User: How does this 65-residue minibinder sit on its target, eukaryotic translation initiation factor 2D from Schizaphis graminum?

Target sequence: MHRTEISVLNTDTKKNLKKKINNIEMTVNNRSGNKKVTLVNNLELYGVDVLKFSKECQHGVAASTTINDIPNAQNRQVQIQGSQVPFVYKLLTDQYKIPAKFIRGHETYIKKQKK

Starting binder: MKSKAEKIKERIIKRIDAIFDFIEDYINNPDDPEDQFLTILKRMFKLLKSLIEEYIKAKKEEEQQ

A model of the two together, with the target as the first chain:
Amino acid sequence: MHRTEISVLNTDTKKNLKKKINNIEMTVNNRSGNKKVTLVNNLELYGVDVLKFSKECQHGVAASTTINDIPNAQNRQVQIQGSQVPFVYKLLTDQYKIPAKFIRGHETYIKKQKK
Amino acid sequence: MKSKAEKIKERIIKRIDAIFDFIEDYINNPDDPEDQFLTILKRMFKLLKSLIEEYIKAKKEEEQQ
């Protein structure tokens, strides 16, 4: 019986379940008809000022933005008209210096563009 | 039911939790660039300070009400 193998598996499983890191999340949703919106969550956890970020997006993609004060105190959401994941990703990684490992939604967007 | 100050207090606590999680991630991943880590950490603390100042203002407004 390999006691060490069993112990390592159990420990890793518990650590993964306990360690839910809140990433910045980018999601593209379809709104009425063929219109799309881009939703960006958890910016403030990384010290990002959502008012400034919203204006940078508005100017950068020439699209309207909204700050949604949704359901609890930790999560204001920035909403950007259109499908804007490439712009948002570049803004977060280049200007805000946020490593890709803390940003979700870029890989999902890339997969949808293929096929 | 919850006052403005109480809502801000809950946000402060969540921000502190996020800062500790971010620091732990750097400790566990020492190959990560130090300058990116420090830049983000400084920004997190600046926003936390601003949030604490908002809390103090909200408490003063409640006392005047």

Advisor: It lays two helices against the target. On the first, Arg11 and Arg15 form salt bridges with target Glu44, while Phe22 rests on target Phe102. Binder Asp25 and the loop's Asp32 pair with target Lys101. On the second helix, Ile40, Arg43, Met44 and Leu47 cover the surface around target Tyr46, Gly47 and Ile98. All structures and binding effects here are computed predictions, not laboratory measurements.

User: Does K7N make the binder bind the target better?

Advisor: Binder Lys7, on the first helix, has no lasting target contact. Predicted binding is far worse with the substitution. Asn7 makes no lasting contact either, so the interface does not explain the loss.

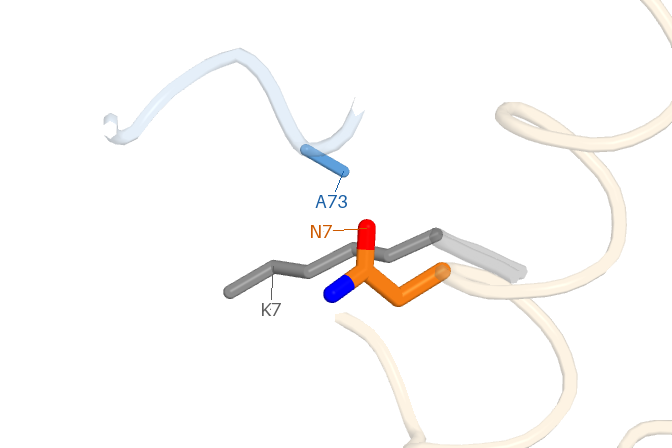
K7N near target Ala73, with the old side chain gray, the new one orange and target residues blue. Throughout, dashed lines are the polar contacts of just the one model drawn; the text follows the consensus of the predictions, so the two can differ.

User: Is R15E likely to harm binding?

Advisor: Binder Arg15 lies against target Glu44 and pairs with its charge. The substitution is predicted to be very harmful. Glu15 only grazes target Glu44, Leu45 and Gly47, probably because attraction has turned into repulsion between two acids.

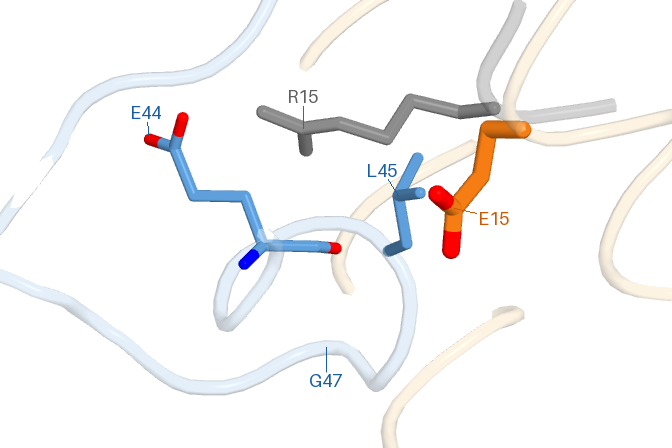
R15E beside target Glu44, Leu45 and Gly47.

User: Is complex formation favoured or disfavoured by R11E/I13T/M44N?

Advisor: Binder Arg11 pairs with target Glu44, Ile13 has no steady partner, and Met44 rests on target Tyr46. Formation is strongly disfavoured in the prediction. No reliable pose emerges, and no single substitution can take the blame.

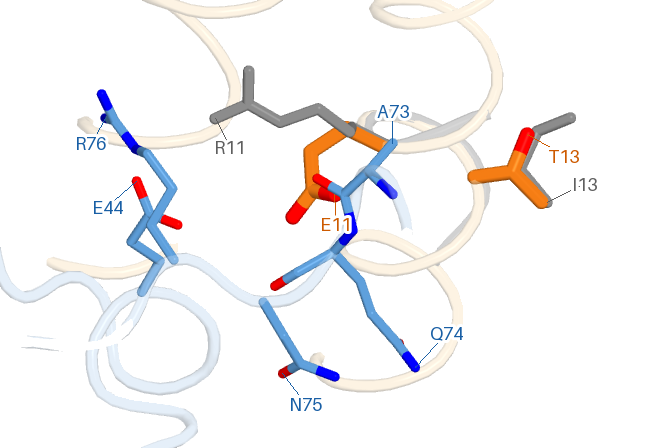
R11E and I13T overlaid on the earlier pose, near target Glu44, Gln74 and Arg76.

User: Is the R11A mutant a poorer binder than the current lead?

Advisor: Binder Arg11 pairs with target Glu44 but also sits near the like charge of target Arg76. The mutant is predicted to be about equivalent, so the starting design remains the lead. Ala11 touches target Gln74, and losing a repulsion may offset losing the salt bridge.

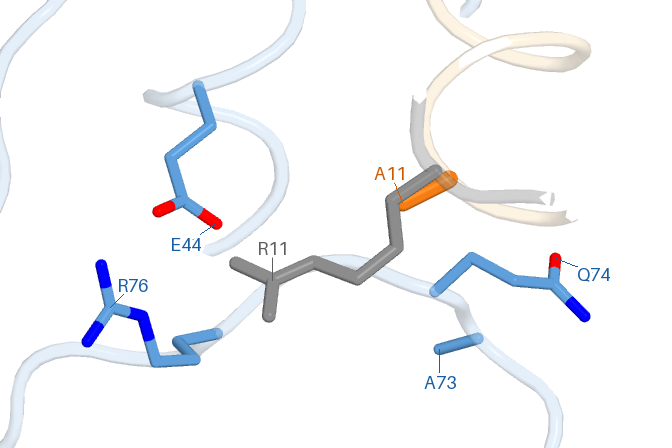
R11A with target Glu44, Gln74 and Arg76.

User: Suppose R11A/R15N/T39E were present. Would the binder become poorer?

Advisor: Both binder arginines pair with target Glu44, while Thr39, on the second helix, brushes target Lys97. The prediction is a far poorer binder with no dependable pose. Since R11A alone is tolerated, suspicion falls on the other substitutions or on losing both arginines together.

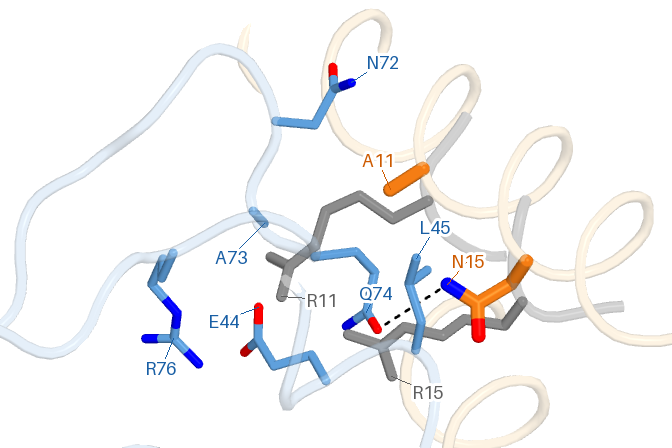
R11A and R15N near target Glu44, Leu45 and Arg76.

User: Does K14Y/R43W/M44K tend to improve or spoil binding?

Advisor: Binder Lys14 touches target Gln74, Arg43 hydrogen-bonds to the backbone of target Tyr46 and Tyr96, and Met44 lies on that same Tyr46. The combination badly spoils predicted binding, leaving the placement uncertain. Tryptophan cannot copy arginine's hydrogen bonding, and lysine puts charge into a nonpolar contact, but neither possible cause is isolated.

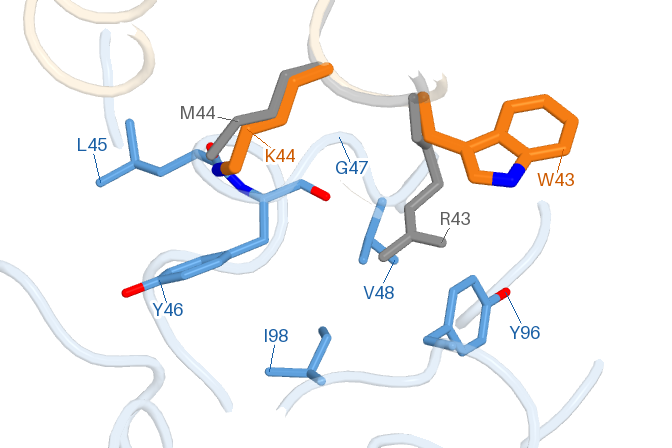
R43W and M44K overlaid on the earlier pose, near target Tyr46, Gly47 and Tyr96.

User: Does M44Y alone make it bind better?

Advisor: Binder Met44 sits against target Tyr46. With tyrosine there, predicted binding drops sharply and no trustworthy pose remains. A flexible methionine may fit where a broad, rigid ring cannot.

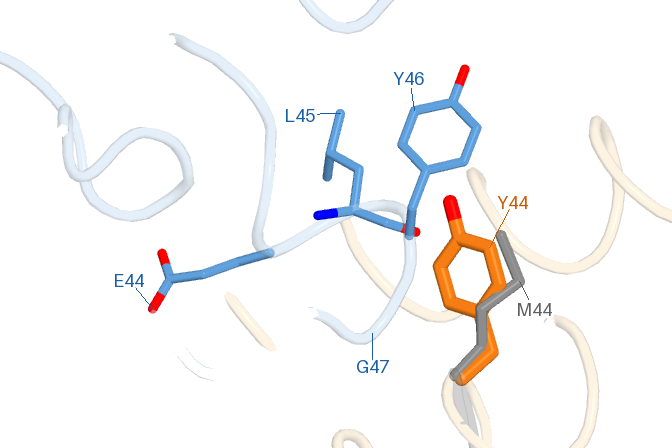
M44Y overlaid on the earlier pose, beside target Leu45, Tyr46 and Gly47.

User: Is E24P/I40L/E63S likely to be harmful?

Advisor: Binder Ile40 contacts target Ile98, whereas Glu24 and Glu63 have no regular target partners. The set is predicted to do severe harm, and its pose is unresolved. Proline may disrupt the first helix, though the other substitutions could contribute.

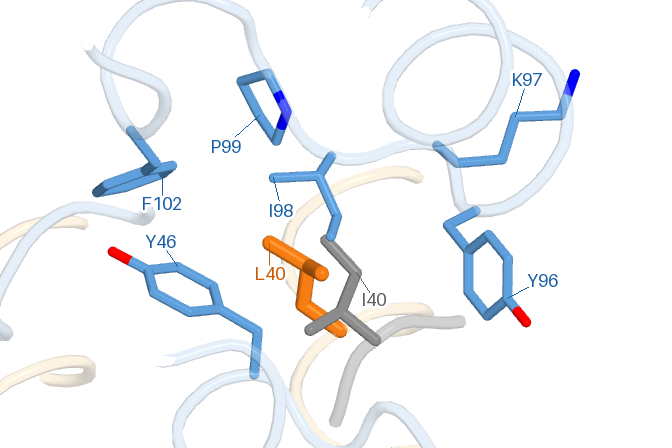
I40L among target Tyr46, Ile98 and Phe102.

User: Does D25H favour or disfavour the complex?

Advisor: Binder Asp25, late in the first helix, pairs with target Lys101 and touches Phe102. The modelled complex is strongly disfavoured. His25 meets target Ile21 and Phe102 without the salt bridge, while binder Ala18, Phe22 and Ile40 lose their earlier packing partners. New contacts elsewhere apparently fail to compensate.

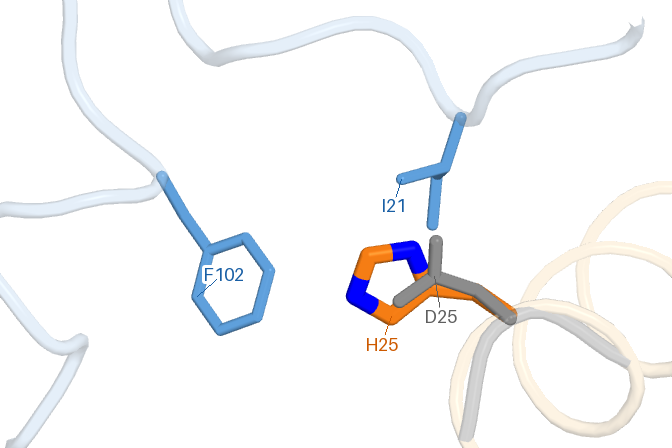
D25H near target Ile21 and Phe102, with the old binder laid onto the new pose.

User: Is the A18S mutant a poorer binder than the current lead?

Advisor: Binder Ala18, in the first helix, touches target Leu45. Predicted binding is about the same, and the substitution is not kept. Ser18 touches target Ile21 instead, suggesting that another small side chain fits here.

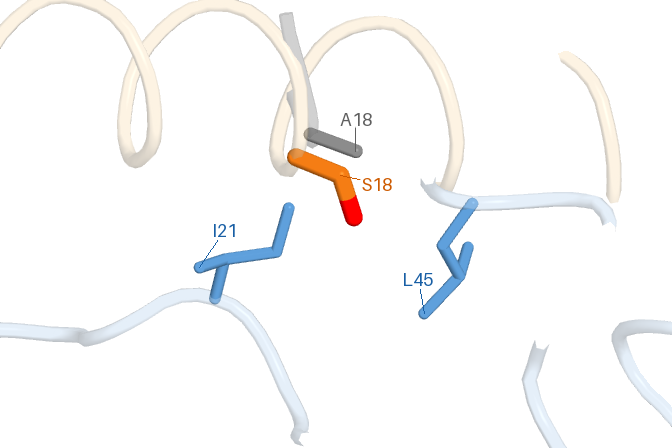
A18S with target Ile21 and Leu45.

User: Suppose D21Q were present. Would binding suffer?

Advisor: Binder Asp21, also in the first helix, has no steady hold on the target. The mutant is predicted to bind better and becomes the current lead. Gln21 hydrogen-bonds to the backbone of target Asn16 and lies along target Lys19, Lys20 and Ile21. Its longer, neutral side chain probably reaches a loop that aspartate does not engage.

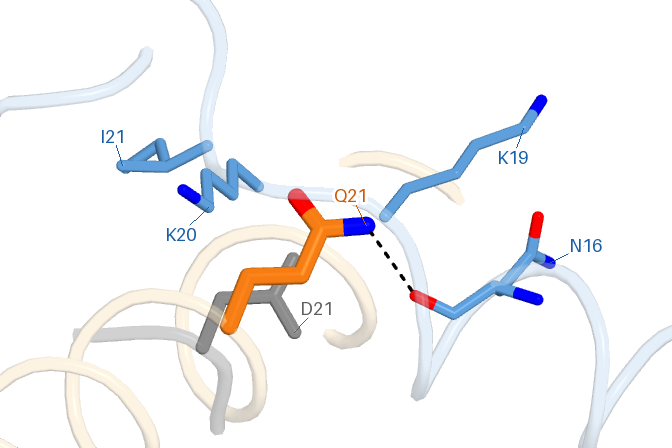
D21Q beside target Asn16, Lys19, Lys20 and Ile21.

User: Does adding F22H improve or spoil binding?

Advisor: In the current lead, Phe22 rests on target Ile21 and Phe102. The substitution greatly weakens predicted binding. His22 keeps target Ile21, meets Tyr46 and hydrogen-bonds to the Leu45 backbone, but leaves Phe102. In this setting, the gains may not repay the lost aromatic packing.

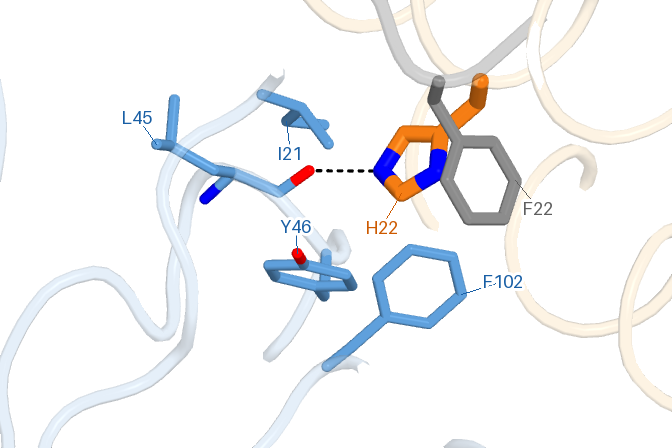
F22H among target Ile21, Leu45, Tyr46 and Phe102.

User: Does R15Y/D25A/Q36K make it bind better?

Advisor: Binder Arg15 and Asp25 pair with target Glu44 and Lys101 respectively, and Gln36, on the second helix, skims target Lys97 and Pro99. Computed binding is far worse, with no settled pose. Removing those salt bridges is a plausible cause, though the effects cannot be separated.

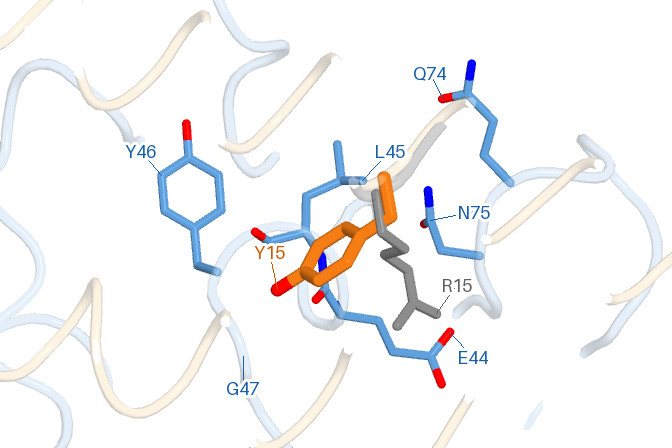
R15Y overlaid on the earlier pose, near target Glu44, Leu45 and Gln74.

User: Is D25H likely to be harmful with Gln21 in the binder?

Advisor: Binder Asp25 still pairs with target Lys101 and touches Phe102. The predicted harm is again large. His25 hydrogen-bonds to that lysine and keeps the packing, which suggests that a hydrogen bond cannot replace the charge pair in this pose.

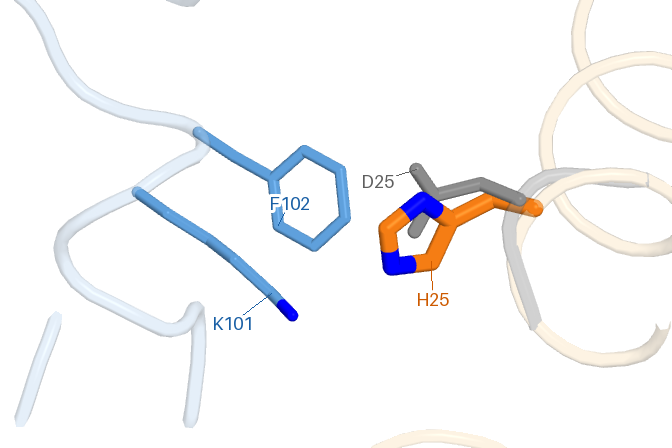
D25H beside target Lys101 and Phe102.

User: Is complex formation favoured or disfavoured by Q21Y?

Advisor: Binder Gln21 bonds to the target's Asn16 backbone and lies along Lys19 to Ile21. Formation is predicted to be disfavoured. Tyr21 retains only target Lys19, so the ring probably follows the loop less well, even though binder Arg43 gains a bond to the target's Gly47 backbone.

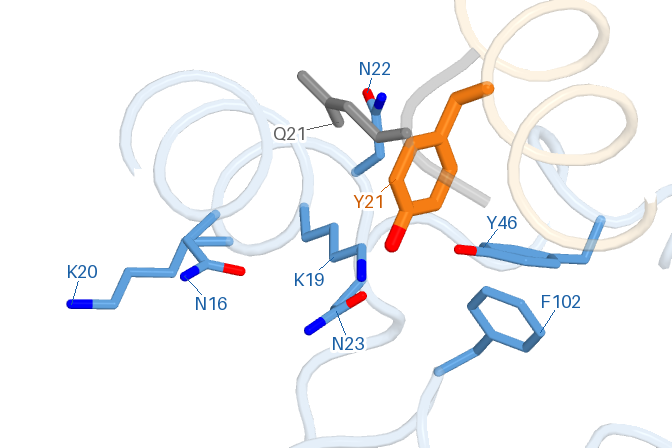
Q21Y near target Asn16, Lys19 and Lys20.

User: Is the R11E mutant a poorer binder than the current lead?

Advisor: Here binder Arg11 touches target Gln74 and lies near Arg76. The mutant is modelled as roughly equivalent and is not carried forward. Glu11 still touches target Gln74, so charge at this position seems to matter little.

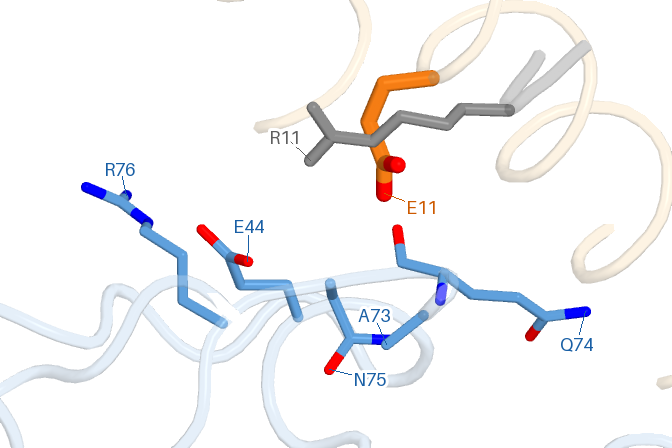
R11E with target Glu44, Gln74 and Arg76.

User: Suppose D17S/N29D/I40V were present. Would the binder become poorer?

Advisor: Binder Asp17 hydrogen-bonds to target Asn16, the loop's Asn29 grazes target Lys101, and Ile40 contacts target Ile98. The prediction is a poorer binder. Ser17 loses contact, while Asp29 forms a salt bridge with target Lys101 and Val40 touches target Tyr46 and Ile98. The lost hydrogen bond may outweigh these gains, but it is not tested alone.

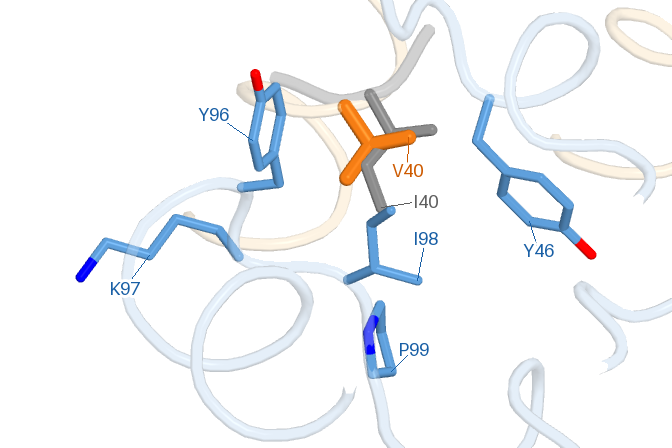
I40V among target Tyr46, Tyr96 and Ile98.

User: Does K14A/F22H/L51Y tend to improve or spoil binding?

Advisor: Binder Lys14 touches target Gln74, Phe22 rests on target Ile21 and Phe102, and Leu51, on the second helix, has no steady partner. The combination improves predicted binding and becomes the current lead.

Ala14 keeps target Gln74, His22 meets target Ile21, Tyr46 and the Leu45 backbone, and Tyr51 hydrogen-bonds to target Glu44 and Arg76. The pose shifts: binder Arg15 gains a bond to target Asn75, and Asp25 leaves target Lys101 and Phe102 for the Ile21 backbone. Since F22H alone does badly, its companions apparently change its setting. Tyr51 is a plausible anchor, but no mutant isolates it.

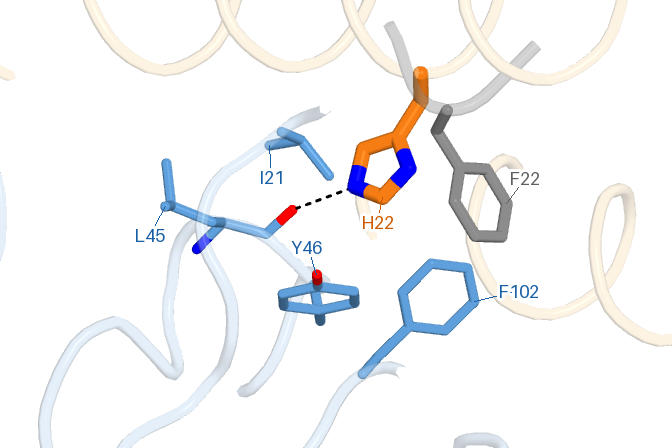
F22H with target Ile21, Leu45, Tyr46 and Phe102.

User: Does Q36V/M44W/Y51L make it bind better?

Advisor: Binder Gln36 touches target Pro99, Met44 covers target Leu45 to Gly47, and Tyr51 bonds to target Glu44 and Arg76. Predicted binding falls steeply, with no reliable placement. Tryptophan may crowd its site and leucine cannot make tyrosine's hydrogen bonds, though each substitution's share is unknown.

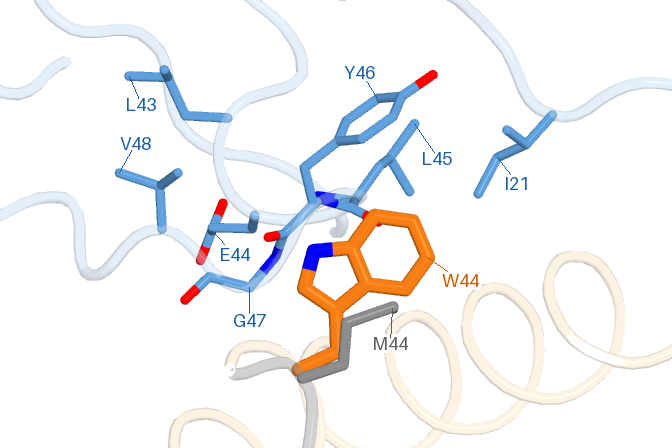
M44W overlaid on the earlier pose, near target Leu45, Tyr46 and Gly47.

User: Which design comes out best, and what does this target want?

Advisor: The best predicted binder carries K14A/D21Q/F22H/L51Y relative to the start.

Final sequence: MKSKAEKIKERIIARIDAIFQHIEDYINNPDDPEDQFLTILKRMFKLLKSYIEEYIKAKKEEEQQ

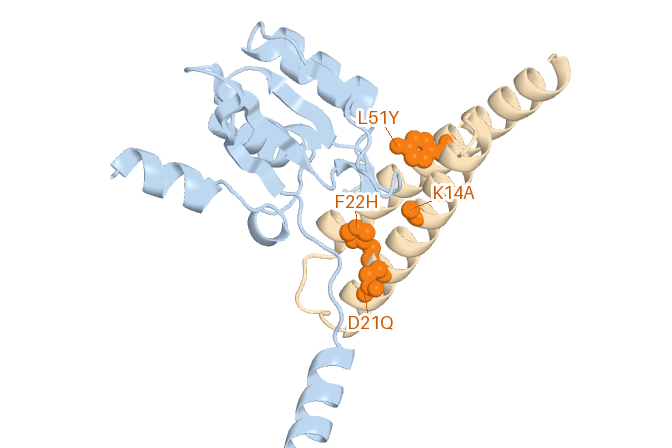
The whole final complex, with the target pale blue, the binder pale orange and side chains that differ from the start as orange spheres.

On the binder's first helix, the predictions favour a positive Arg15 facing target Glu44 and a flexible, polar Gln21 along the target loop around Lys20 and Ile21. Position 25 prefers aspartate to histidine, position 18 accepts small side chains, and position 11 tolerates alanine or even reversed charge.

On the second helix, they favour a pliable, nonpolar Met44 against target Tyr46. Beside it, Ile40 supplies hydrophobic packing and Arg43 bonds to the target backbone, although neither is changed alone. Tyr51, reaching target Glu44 and Arg76, is favoured as a package with Ala14 and His22.

The predictions argue against an acid at binder position 15, a bulky ring at 21 or 44, and histidine at 22 without its companion substitutions.